Supplementary note: sequential edits to an antibody Fv against a C_GCAxxG_C_C family protein

The most distinctive feature of the target site is an arginine on a helix, a long, positively charged side chain that several loops of the binder approach at once. The target is a C_GCAxxG_C_C family protein from Bacillota, and the sequence used may be one domain of it. The binder is an antibody Fv. Structures and binding effects alike were computed with a model, not measured.

Target sequence: MNALCPDLGTRAYFYETEWIKMSIQEEAVRLHSDGCNCAQCVLCACSKYTGLEKEISLAIACGFGGGVRCGEICGAISGAVMAIGAAAKQNMNGGGMANVASLTKKTTGAFREKFASVRCLDLKRAGVPCDELIAFGAETAEKLIKEERGE

Starting binder sequence: VH: QVQLQQSGAELAKPGASVNLSCKASGYTLTFEFIHWVKQRPGQGLEWIGYISLVNGATSYNQQFKDKATLTADKSSSTAYMQLSRLTYEDSSVYYCAREASNYYSYRDALDVWGTGTTVTVSS VL: DVLMTQIPLSLPVSLGDQASISCRSSQNLESLDTFVSLEWYLQKPGQSPKLLIYKISNRFSGVPDRFSGSGSGTDFTLKISRVEAEDLGVYYCFQLLDRIGTFGSGTKLEIK

Modelled complex:
Amino acid sequence: MNALCPDLGTRAYFYETEWIKMSIQEEAVRLHSDGCNCAQCVLCACSKYTGLEKEISLAIACGFGGGVRCGEICGAISGAVMAIGAAAKQNMNGGGMANVASLTKKTTGAFREKFASVRCLDLKRAGVPCDELIAFGAETAEKLIKEERGE
Amino acid sequence: QVQLQQSGAELAKPGASVNLSCKASGYTLTFEFIHWVKQRPGQGLEWIGYISLVNGATSYNQQFKDKATLTADKSSSTAYMQLSRLTYEDSSVYYCAREASNYYSYRDALDVWGTGTTVTVSS
Amino acid sequence: DVLMTQIPLSLPVSLGDQASISCRSSQNLESLDTFVSLEWYLQKPGQSPKLLIYKISNRFSGVPDRFSGSGSGTDFTLKISRVEAEDLGVYYCFQLLDRIGTFGSGTKLEIK
Repeated sequence: MNALCPDLGTRAYFYETEWIKMSIQEEAVRLHSDGCNCAQCVLCACSKYTGLEKEISLAIACGFGGGVRCGEICGAISGAVMAIGAAAKQNMNGGGMANVASLTKKTTGAFREKFASVRCLDLKRAGVPCDELIAFGAETAEKLIKEERGE
Repeated sequence: QVQLQQSGAELAKPGASVNLSCKASGYTLTFEFIHWVKQRPGQGLEWIGYISLVNGATSYNQQFKDKATLTADKSSSTAYMQLSRLTYEDSSVYYCAREASNYYSYRDALDVWGTGTTVTVSS
Repeated sequence: DVLMTQIPLSLPVSLGDQASISCRSSQNLESLDTFVSLEWYLQKPGQSPKLLIYKISNRFSGVPDRFSGSGSGTDFTLKISRVEAEDLGVYYCFQLLDRIGTFGSGTKLEIK
């Protein structure tokens, strides 16, 4: 069935299911509009990699909002690091994922390169939208997990 | 030791514009905000706004949104404030102050202040 | 915008007295997803303001321990246990909630 995009012609037909499929970035941002904090958004959006139940993901990530509630480490980073750690544990008993410390450094490095800071307060003061941080955190976690799995 | 070096006194006529500068020097962090504060003779402090030295993002007191324009030159660690359409009410000392990350400014406070620039609007 | 009300506007003291300055915000400065950004500044005559207290109760480097900050929610206090001549001047509270800053009106600490 065609979506609601008539001026795209035949291309709309072939992409109908792609229009209802959400990227991990889009899912994380949608969770934010539903009231999740930055850490919850990123961790929950990565559920296909972590294997965690949504309620567990919401609970363990809750305290990391607002830069661990003190304006420090960005919640999108915390969520990404939790997702990477959970994904690594899922695979480590039968064979290793790469060093989680190394992946964590890559995550914080990516944020420093793009935003110049990893601190929630710095980013808020600089006017960086939360949805941009959330989207980048989810994208970064997915990229790093896929690369370590050879996907 | 961080210092903020503010530009010299300005004498201007009503209706004119002036440009003030605030240069950060010494041991500065890569992520800094410069705040601007107005003080009329014998009066209290009025917060004008701030600018990020990293990405140029600004935030303004609504009362100053049409009066002040904040810009920054990241390469020189210098913030600028243009005051436009000057009136006698704009005669004041204007301070710049730093909000930055270092050992103590991880507390996100205005830990370093300039000495102020006096603007006098007179016919 | 958040309004910051300081009381008193003028506080005459004798040297050695205890002094107390109140600052009240029009909005709660504490919330689930934020932390308090409430500061105290001292401006001596002819000088730039200087930071005394940040995040309600933390003394800035070099600030004597006779200065203490306290409070929560909307009500905040700066206390000076024994006023010295170097403490005279105008005290301002400051908040920066949601990227918009507000100074209090100021409290002039002066000799009786």

Residues are numbered sequentially along each chain; H: and L: mark the binder's heavy and light chains, and target residues carry no prefix. The arginine is R125. In the starting model it was packed against by H:F33, H:Y50, H:E99 and L:L96, and H:E99 also formed a salt bridge with it. Nearby, H:F31 packed on A116, S117, D122 and A126, while H:D108 formed a salt bridge with R119. At the light-chain edge, L:D33 paired with R69, and L:F35 packed on C70, G71 and L121. Each variant was compared with the parent sequence, the best design so far, and its edits were carried forward only if it was predicted to be better.

Variant 1 combined H:F33I, L:D33N and L:L96Y. Predicted binding to the target after these edits: reduced, tentatively, but by a large margin. In the parent sequence, H:F33 (CDR-H1) packed on R125 and A126, L:D33 (CDR-L1) held its salt bridge with R69, and L:L96 (CDR-L3) packed on R125. The model could not place the new side chains dependably. One likely contributor is L:D33N, since asparagine has no charge with which to pair with R69. The parent sequence was kept.

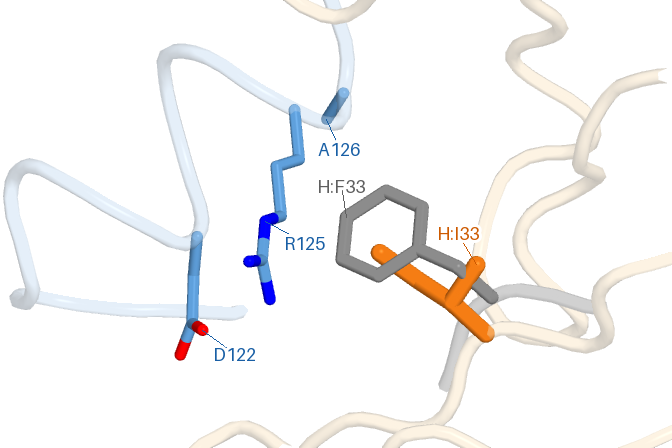
Close-up of H:F33I, with the old side chain in gray, the new one in orange and target residues D122, R125 and A126 in blue. Here and below, any dashes link polar atoms that lie close in one sampled model; the text counts only contacts that most of the models share.

Variant 2 carried H:F33Y, H:D108S and L:F35K. In this variant, recognition of the target was predicted to be far poorer than in the parent sequence. The edits touched the ring on R125 and A126, the CDR-H3 acid paired with R119, and the CDR-L1 ring on C70, G71 and L121. No reliable placement emerged for the replacements. Serine cannot supply the negative charge of H:D108, which may account for part of the loss. None of the edits was retained.

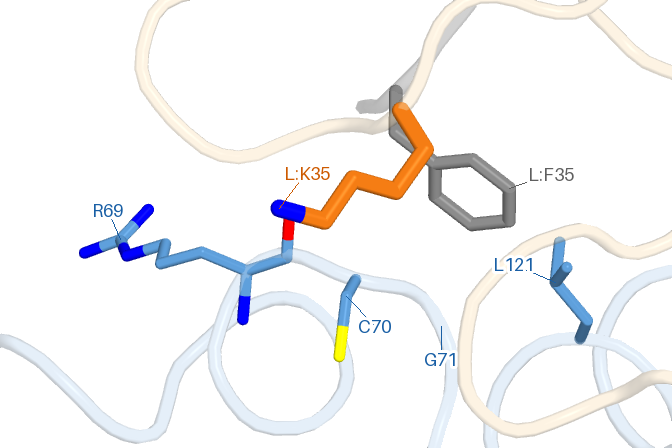
Close-up of L:F35K, laid onto the earlier design's pose, with target residues R69, C70, G71 and L121.

Variant 3 joined H:F31P, H:E99G and L:S37D. The predicted binding call against the target was a loss, and a large one. H:F31 (CDR-H1) had covered A116, S117, D122 and A126; H:E99 (CDR-H3) had both packed on R125 and paired with its charge; L:S37 (CDR-L1) had only grazed R125. The variant's own contacts could not be read with confidence. Glycine has no side chain to replace the glutamate, a plausible part of the cost. The parent sequence stood.

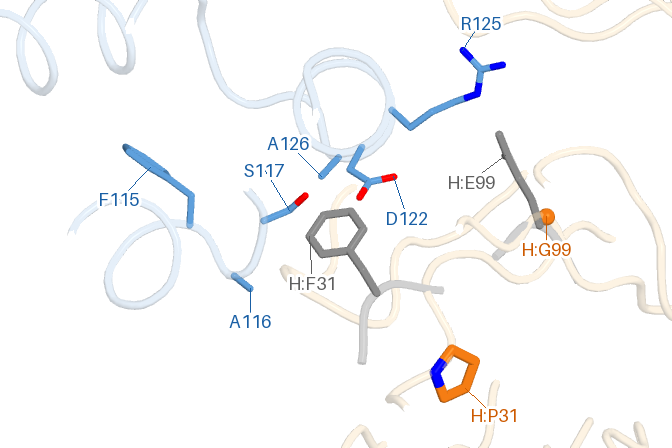
Close-up of H:F31P and H:E99G, laid onto the earlier design's pose, with target residues F115, A116, S117, D122, R125 and A126.

Variant 4 brought together H:F31L, L:D33N and L:F35L. The set was expected to weaken binding greatly. Both phenylalanines gave way to leucine, one over A116, S117, D122 and A126 and the other over C70, G71 and L121, while the acid facing R69 became neutral. The new side chains again lacked a trustworthy position. Leucine is nonpolar but smaller than phenylalanine and not aromatic, so thinner coverage is a possible reason. The three effects cannot be separated, and the edits were dropped.

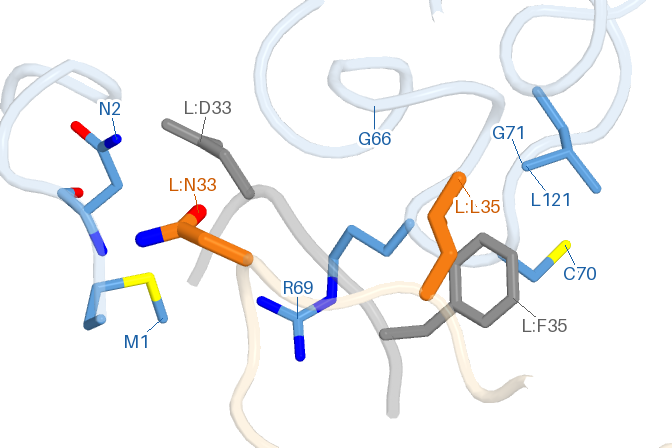
Close-up of L:F35L and L:D33N, with target residues M1, N2, G66, R69, C70, G71 and L121.

Variant 5 paired H:Y50Q with H:D108A. Relative to the parent sequence, it was predicted to have a much weaker association with the target. H:Y50 (CDR-H2) had packed on R125 and hydrogen-bonded through its side chain to that residue's backbone; H:D108 had paired with R119 and packed on L121, although it also sat near the like-charged D122. The replacements had no clear pose. Alanine removes the acid's charge, which probably matters beside R119. The parent sequence was unchanged.

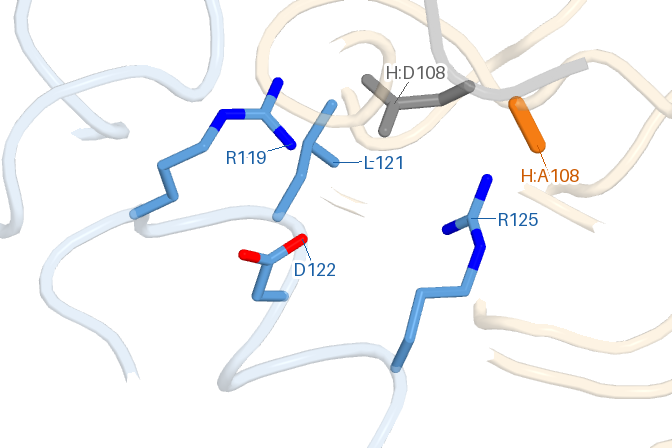
Close-up of H:D108A, laid onto the earlier design's pose, with target residues R119, L121, D122 and R125.

Variant 6 combined H:F31M, H:A57G and L:D98T. Predicted outcome: the edits stabilize the complex with the target, a plain improvement. H:M31 still packed on S117, D122 and A126, though not on A116, which H:V54 now covered. H:G57 (CDR-H2) kept only a trace of the earlier packing on A126. In CDR-L3, L:T98 gained a hydrogen bond from its backbone to R125, and the side chain of L:R99 gained one to the backbone of K124. Methionine's nonpolar, flexible side chain may suit this surface, but no single edit was isolated. All three were carried forward.

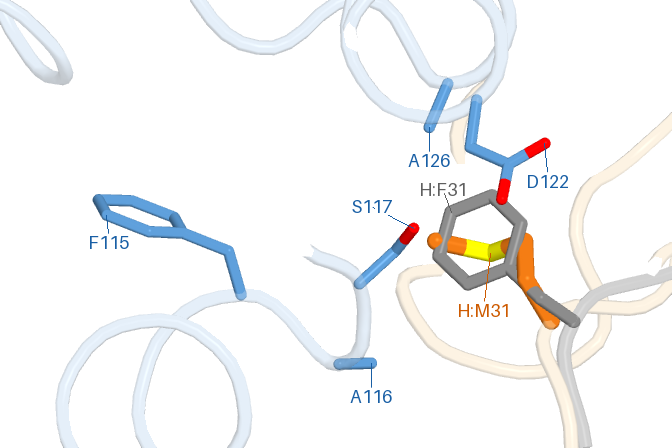
Close-up of H:F31M, with target residues F115, A116, S117, D122 and A126.

Variant 7 introduced H:Y50K and L:R99N. Predicted binding to the target after these edits: reduced, tentatively, and by a wide margin. H:Y50 had packed on R125 and bonded to its backbone, and the side chain of L:R99 had bonded to the backbone of K124 and R125. Neither replacement settled into a convincing pose. Lysine brings a positive charge next to R125, so repulsion is a reasonable suspect. The edits were not kept.

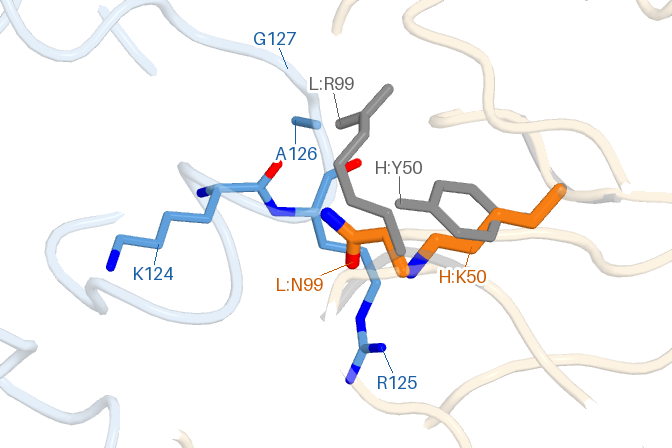
Close-up of L:R99N and H:Y50K, laid onto the earlier design's pose, with target residues K124, R125, A126 and G127.

Variant 8 contained H:Y103E, H:R107L and L:L32P. In this variant, recognition of the target was predicted to be about equal to that of the parent sequence. None of the three positions had made a steady contact, and afterwards only L:P32 came near the target, brushing R69. Elsewhere H:T30 gained packing on S117 while H:V54 lost its packing on A116. The small effect fits the edits' distance from the interface. With no gain, the parent sequence was retained.

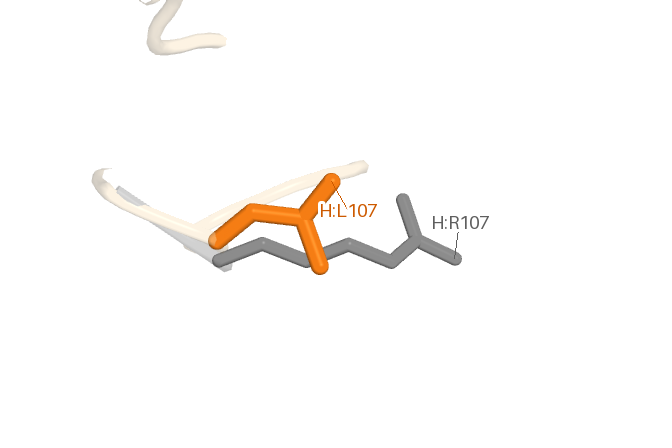
Close-up of H:R107L, where no target residue is close enough to be drawn.

Variant 9 carried H:V54F, L:L96F and L:R99P. The predicted binding call against the target was a loss, again large. H:F54 packed on F115 as well as A116, and L:F96 stayed packed on R125. L:P99, however, made no steady contact, and the backbone hydrogen bond from L:T98 to R125 disappeared. New packing by H:S52 on A126 and H:Y106 on E72 did not offset this. Proline cannot offer arginine's polar side chain to the backbone of K124 and R125, a likely part of the cost. The edits were discarded.

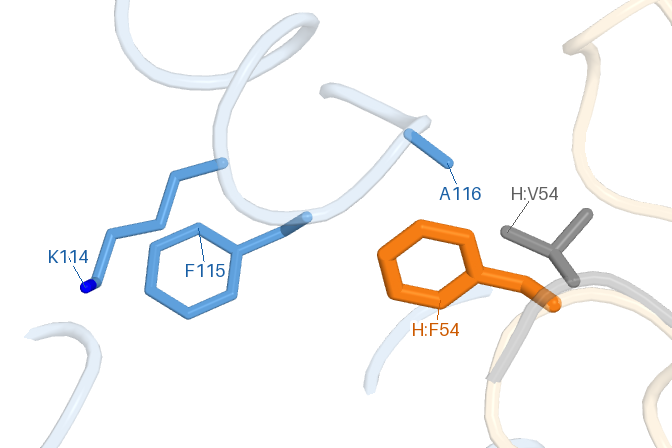
Close-up of H:V54F, with target residues K114, F115 and A116.

Variant 10 joined H:E99L, L:S37T and L:L96Q. The set was expected to improve binding, by a plain margin. H:L99 still packed on R125 but gave up the glutamate's salt bridge; H:D108 formed one with R125 instead, losing its packing on L121. L:Q96 and L:T37 only grazed R125. Leucine may keep the nonpolar contact while leaving the arginine's charge to H:D108. The edits became part of the parent sequence together, so their separate shares are unknown.

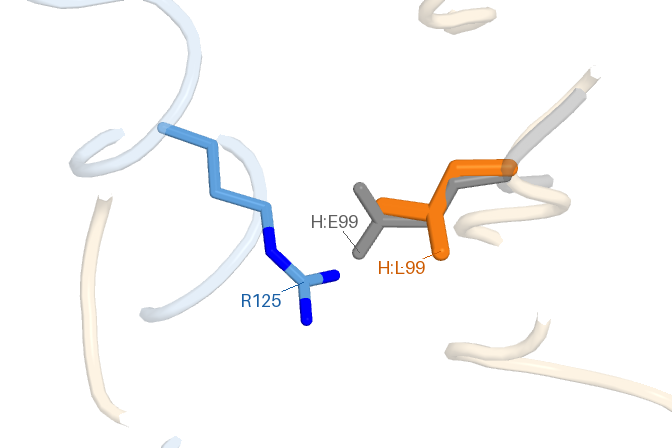
Close-up of H:E99L, with target residue R125.

Variant 11 combined H:N102S, H:D108R and L:F35Y. Relative to the parent sequence, it was predicted to have a much weaker association with the target. H:D108 had been bridging R119 and R125, and L:F35 had packed on C70, G71 and L121; H:N102 had made no steady contact. The new side chains could not be positioned confidently. Arginine at H:108 would set positive charge against two target arginines, a probable source of repulsion. The parent sequence remained in place.

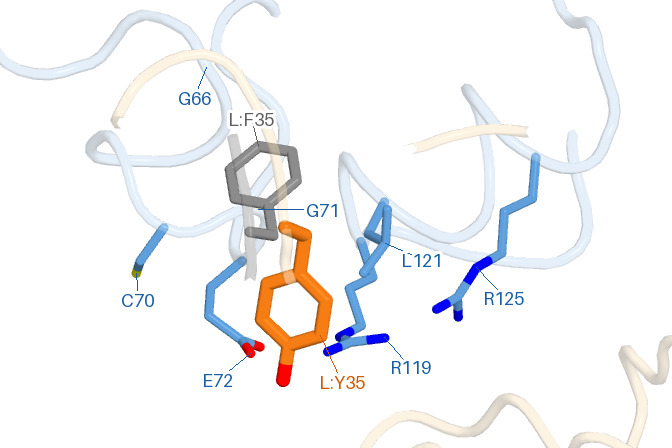
Close-up of L:F35Y, laid onto the earlier design's pose, with target residues G66, C70, G71, E72, R119, L121 and R125.

Variant 12 paired H:L99E with L:T98D. Predicted outcome: the edits destabilize the complex with the target, strongly. H:E99 packed on R125 and formed a salt bridge with it, but H:D108 lost its own bridge to that residue and returned to packing on L121. L:Q96 gained packing on R125, while L:D98 lost the slight touch that L:T98 had made. One salt bridge apparently replaced another, which does not explain so large a drop. Neither edit was kept.

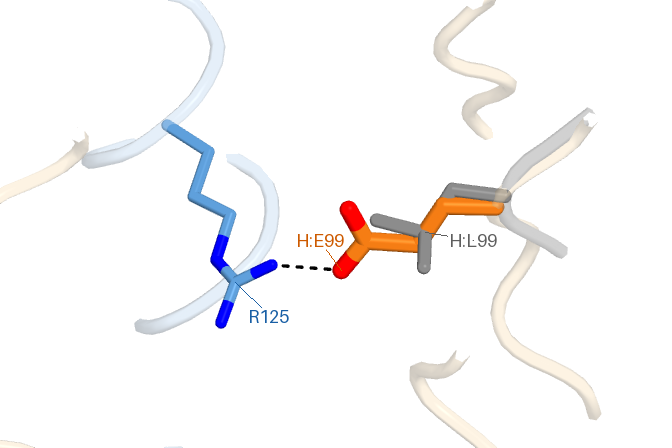
Close-up of H:L99E, with target residue R125.

Variant 13 brought in H:V54S and H:N55I, neighbors in CDR-H2. Predicted binding to the target after these edits: improved, tentatively, by a plain margin. H:S54 merely skimmed A116, where valine had packed. H:N55 had used its side chain to hydrogen-bond to the backbone of A126; H:I55 packed on A126 instead. L:F35 also gained packing on K124. Nonpolar isoleucine is a sensible match for alanine, though the two edits were not tested apart. Both were carried forward.

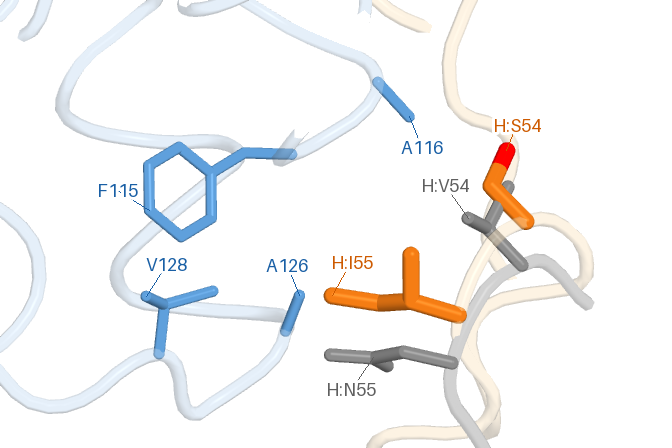
Close-up of H:N55I and H:V54S, with target residues F115, A116, A126 and V128.

Variant 14 combined H:L99Y, H:Y103I and L:T98G. In this variant, recognition of the target was predicted to be far poorer than in the parent sequence. H:Y99 packed on R125 and added a hydrogen bond to it, yet the salt bridge from H:D108 to R125 was lost. L:G98 kept only a faint touch on R125 in place of packing on L121 and K124, and H:I103 still just reached R112. Glycine's missing side chain may explain the lost CDR-L3 packing. The edits were dropped.

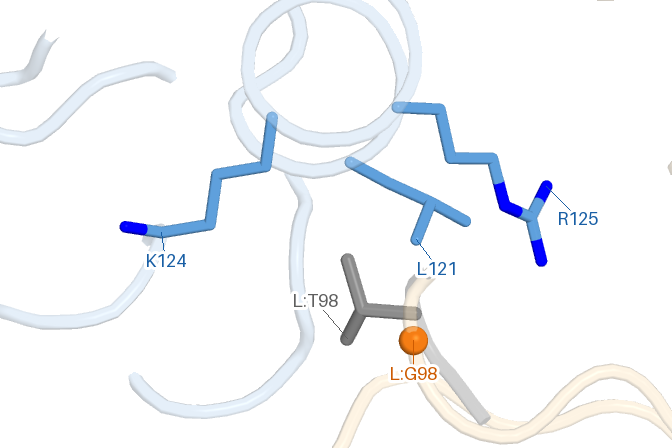
Close-up of L:T98G, with target residues L121, K124 and R125.

The overall best design was therefore variant 13, predicted to be far better than the start. It carries H:F31M, H:V54S, H:N55I, H:A57G, H:E99L, L:S37T, L:L96Q and L:D98T. Its modelled interface is moderately confident.

Final binder sequence: VH: QVQLQQSGAELAKPGASVNLSCKASGYTLTMEFIHWVKQRPGQGLEWIGYISLSIGGTSYNQQFKDKATLTADKSSSTAYMQLSRLTYEDSSVYYCARLASNYYSYRDALDVWGTGTTVTVSS VL: DVLMTQIPLSLPVSLGDQASISCRSSQNLESLDTFVTLEWYLQKPGQSPKLLIYKISNRFSGVPDRFSGSGSGTDFTLKISRVEAEDLGVYYCFQQLTRIGTFGSGTKLEIK

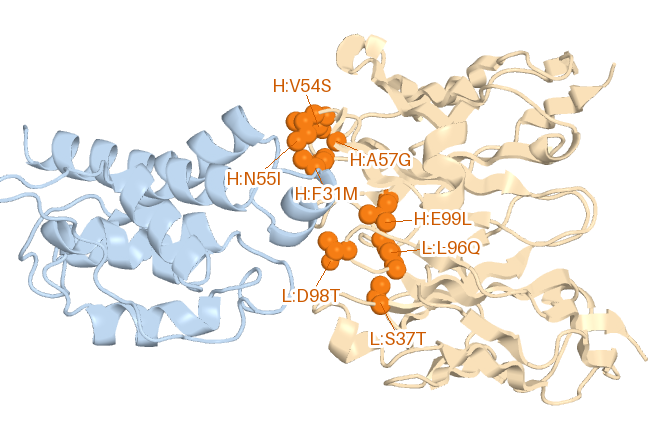
The whole final complex, with the target in pale blue, the binder in pale orange and the side chains that differ from the start as orange spheres.

Taken together, the predictions favor a binder that surrounds R125 with mixed chemistry. An acid at H:108 bridges R119 and R125, and serine, alanine and arginine there all appeared in much weaker variants. Leucine at H:99 packs on R125 and was favored over glutamate and tyrosine, in both cases alongside other edits. Tyrosine at H:50 and arginine at L:99 hold the helix backbone through their side chains, and no replacement tried at either position helped. Nonpolar side chains suit the alanine-rich patch: methionine at H:31 and isoleucine at H:55, with phenylalanine at H:33 also reaching R125. Phenylalanine at L:35 covers the G66, C70 and G71 loop and L121; lysine, leucine and tyrosine all came with large losses. Threonine at L:98 was favored over aspartate and glycine, and glutamine at L:96 can hydrogen-bond to R125. What to avoid, on these predictions, is extra positive charge near R119 and R125, or loss of the side chains that hold the helix backbone. The evidence for L:D33 is less clear, because its contact with R69 is absent from the final interface. Most edits were tested in combination, so these preferences remain provisional.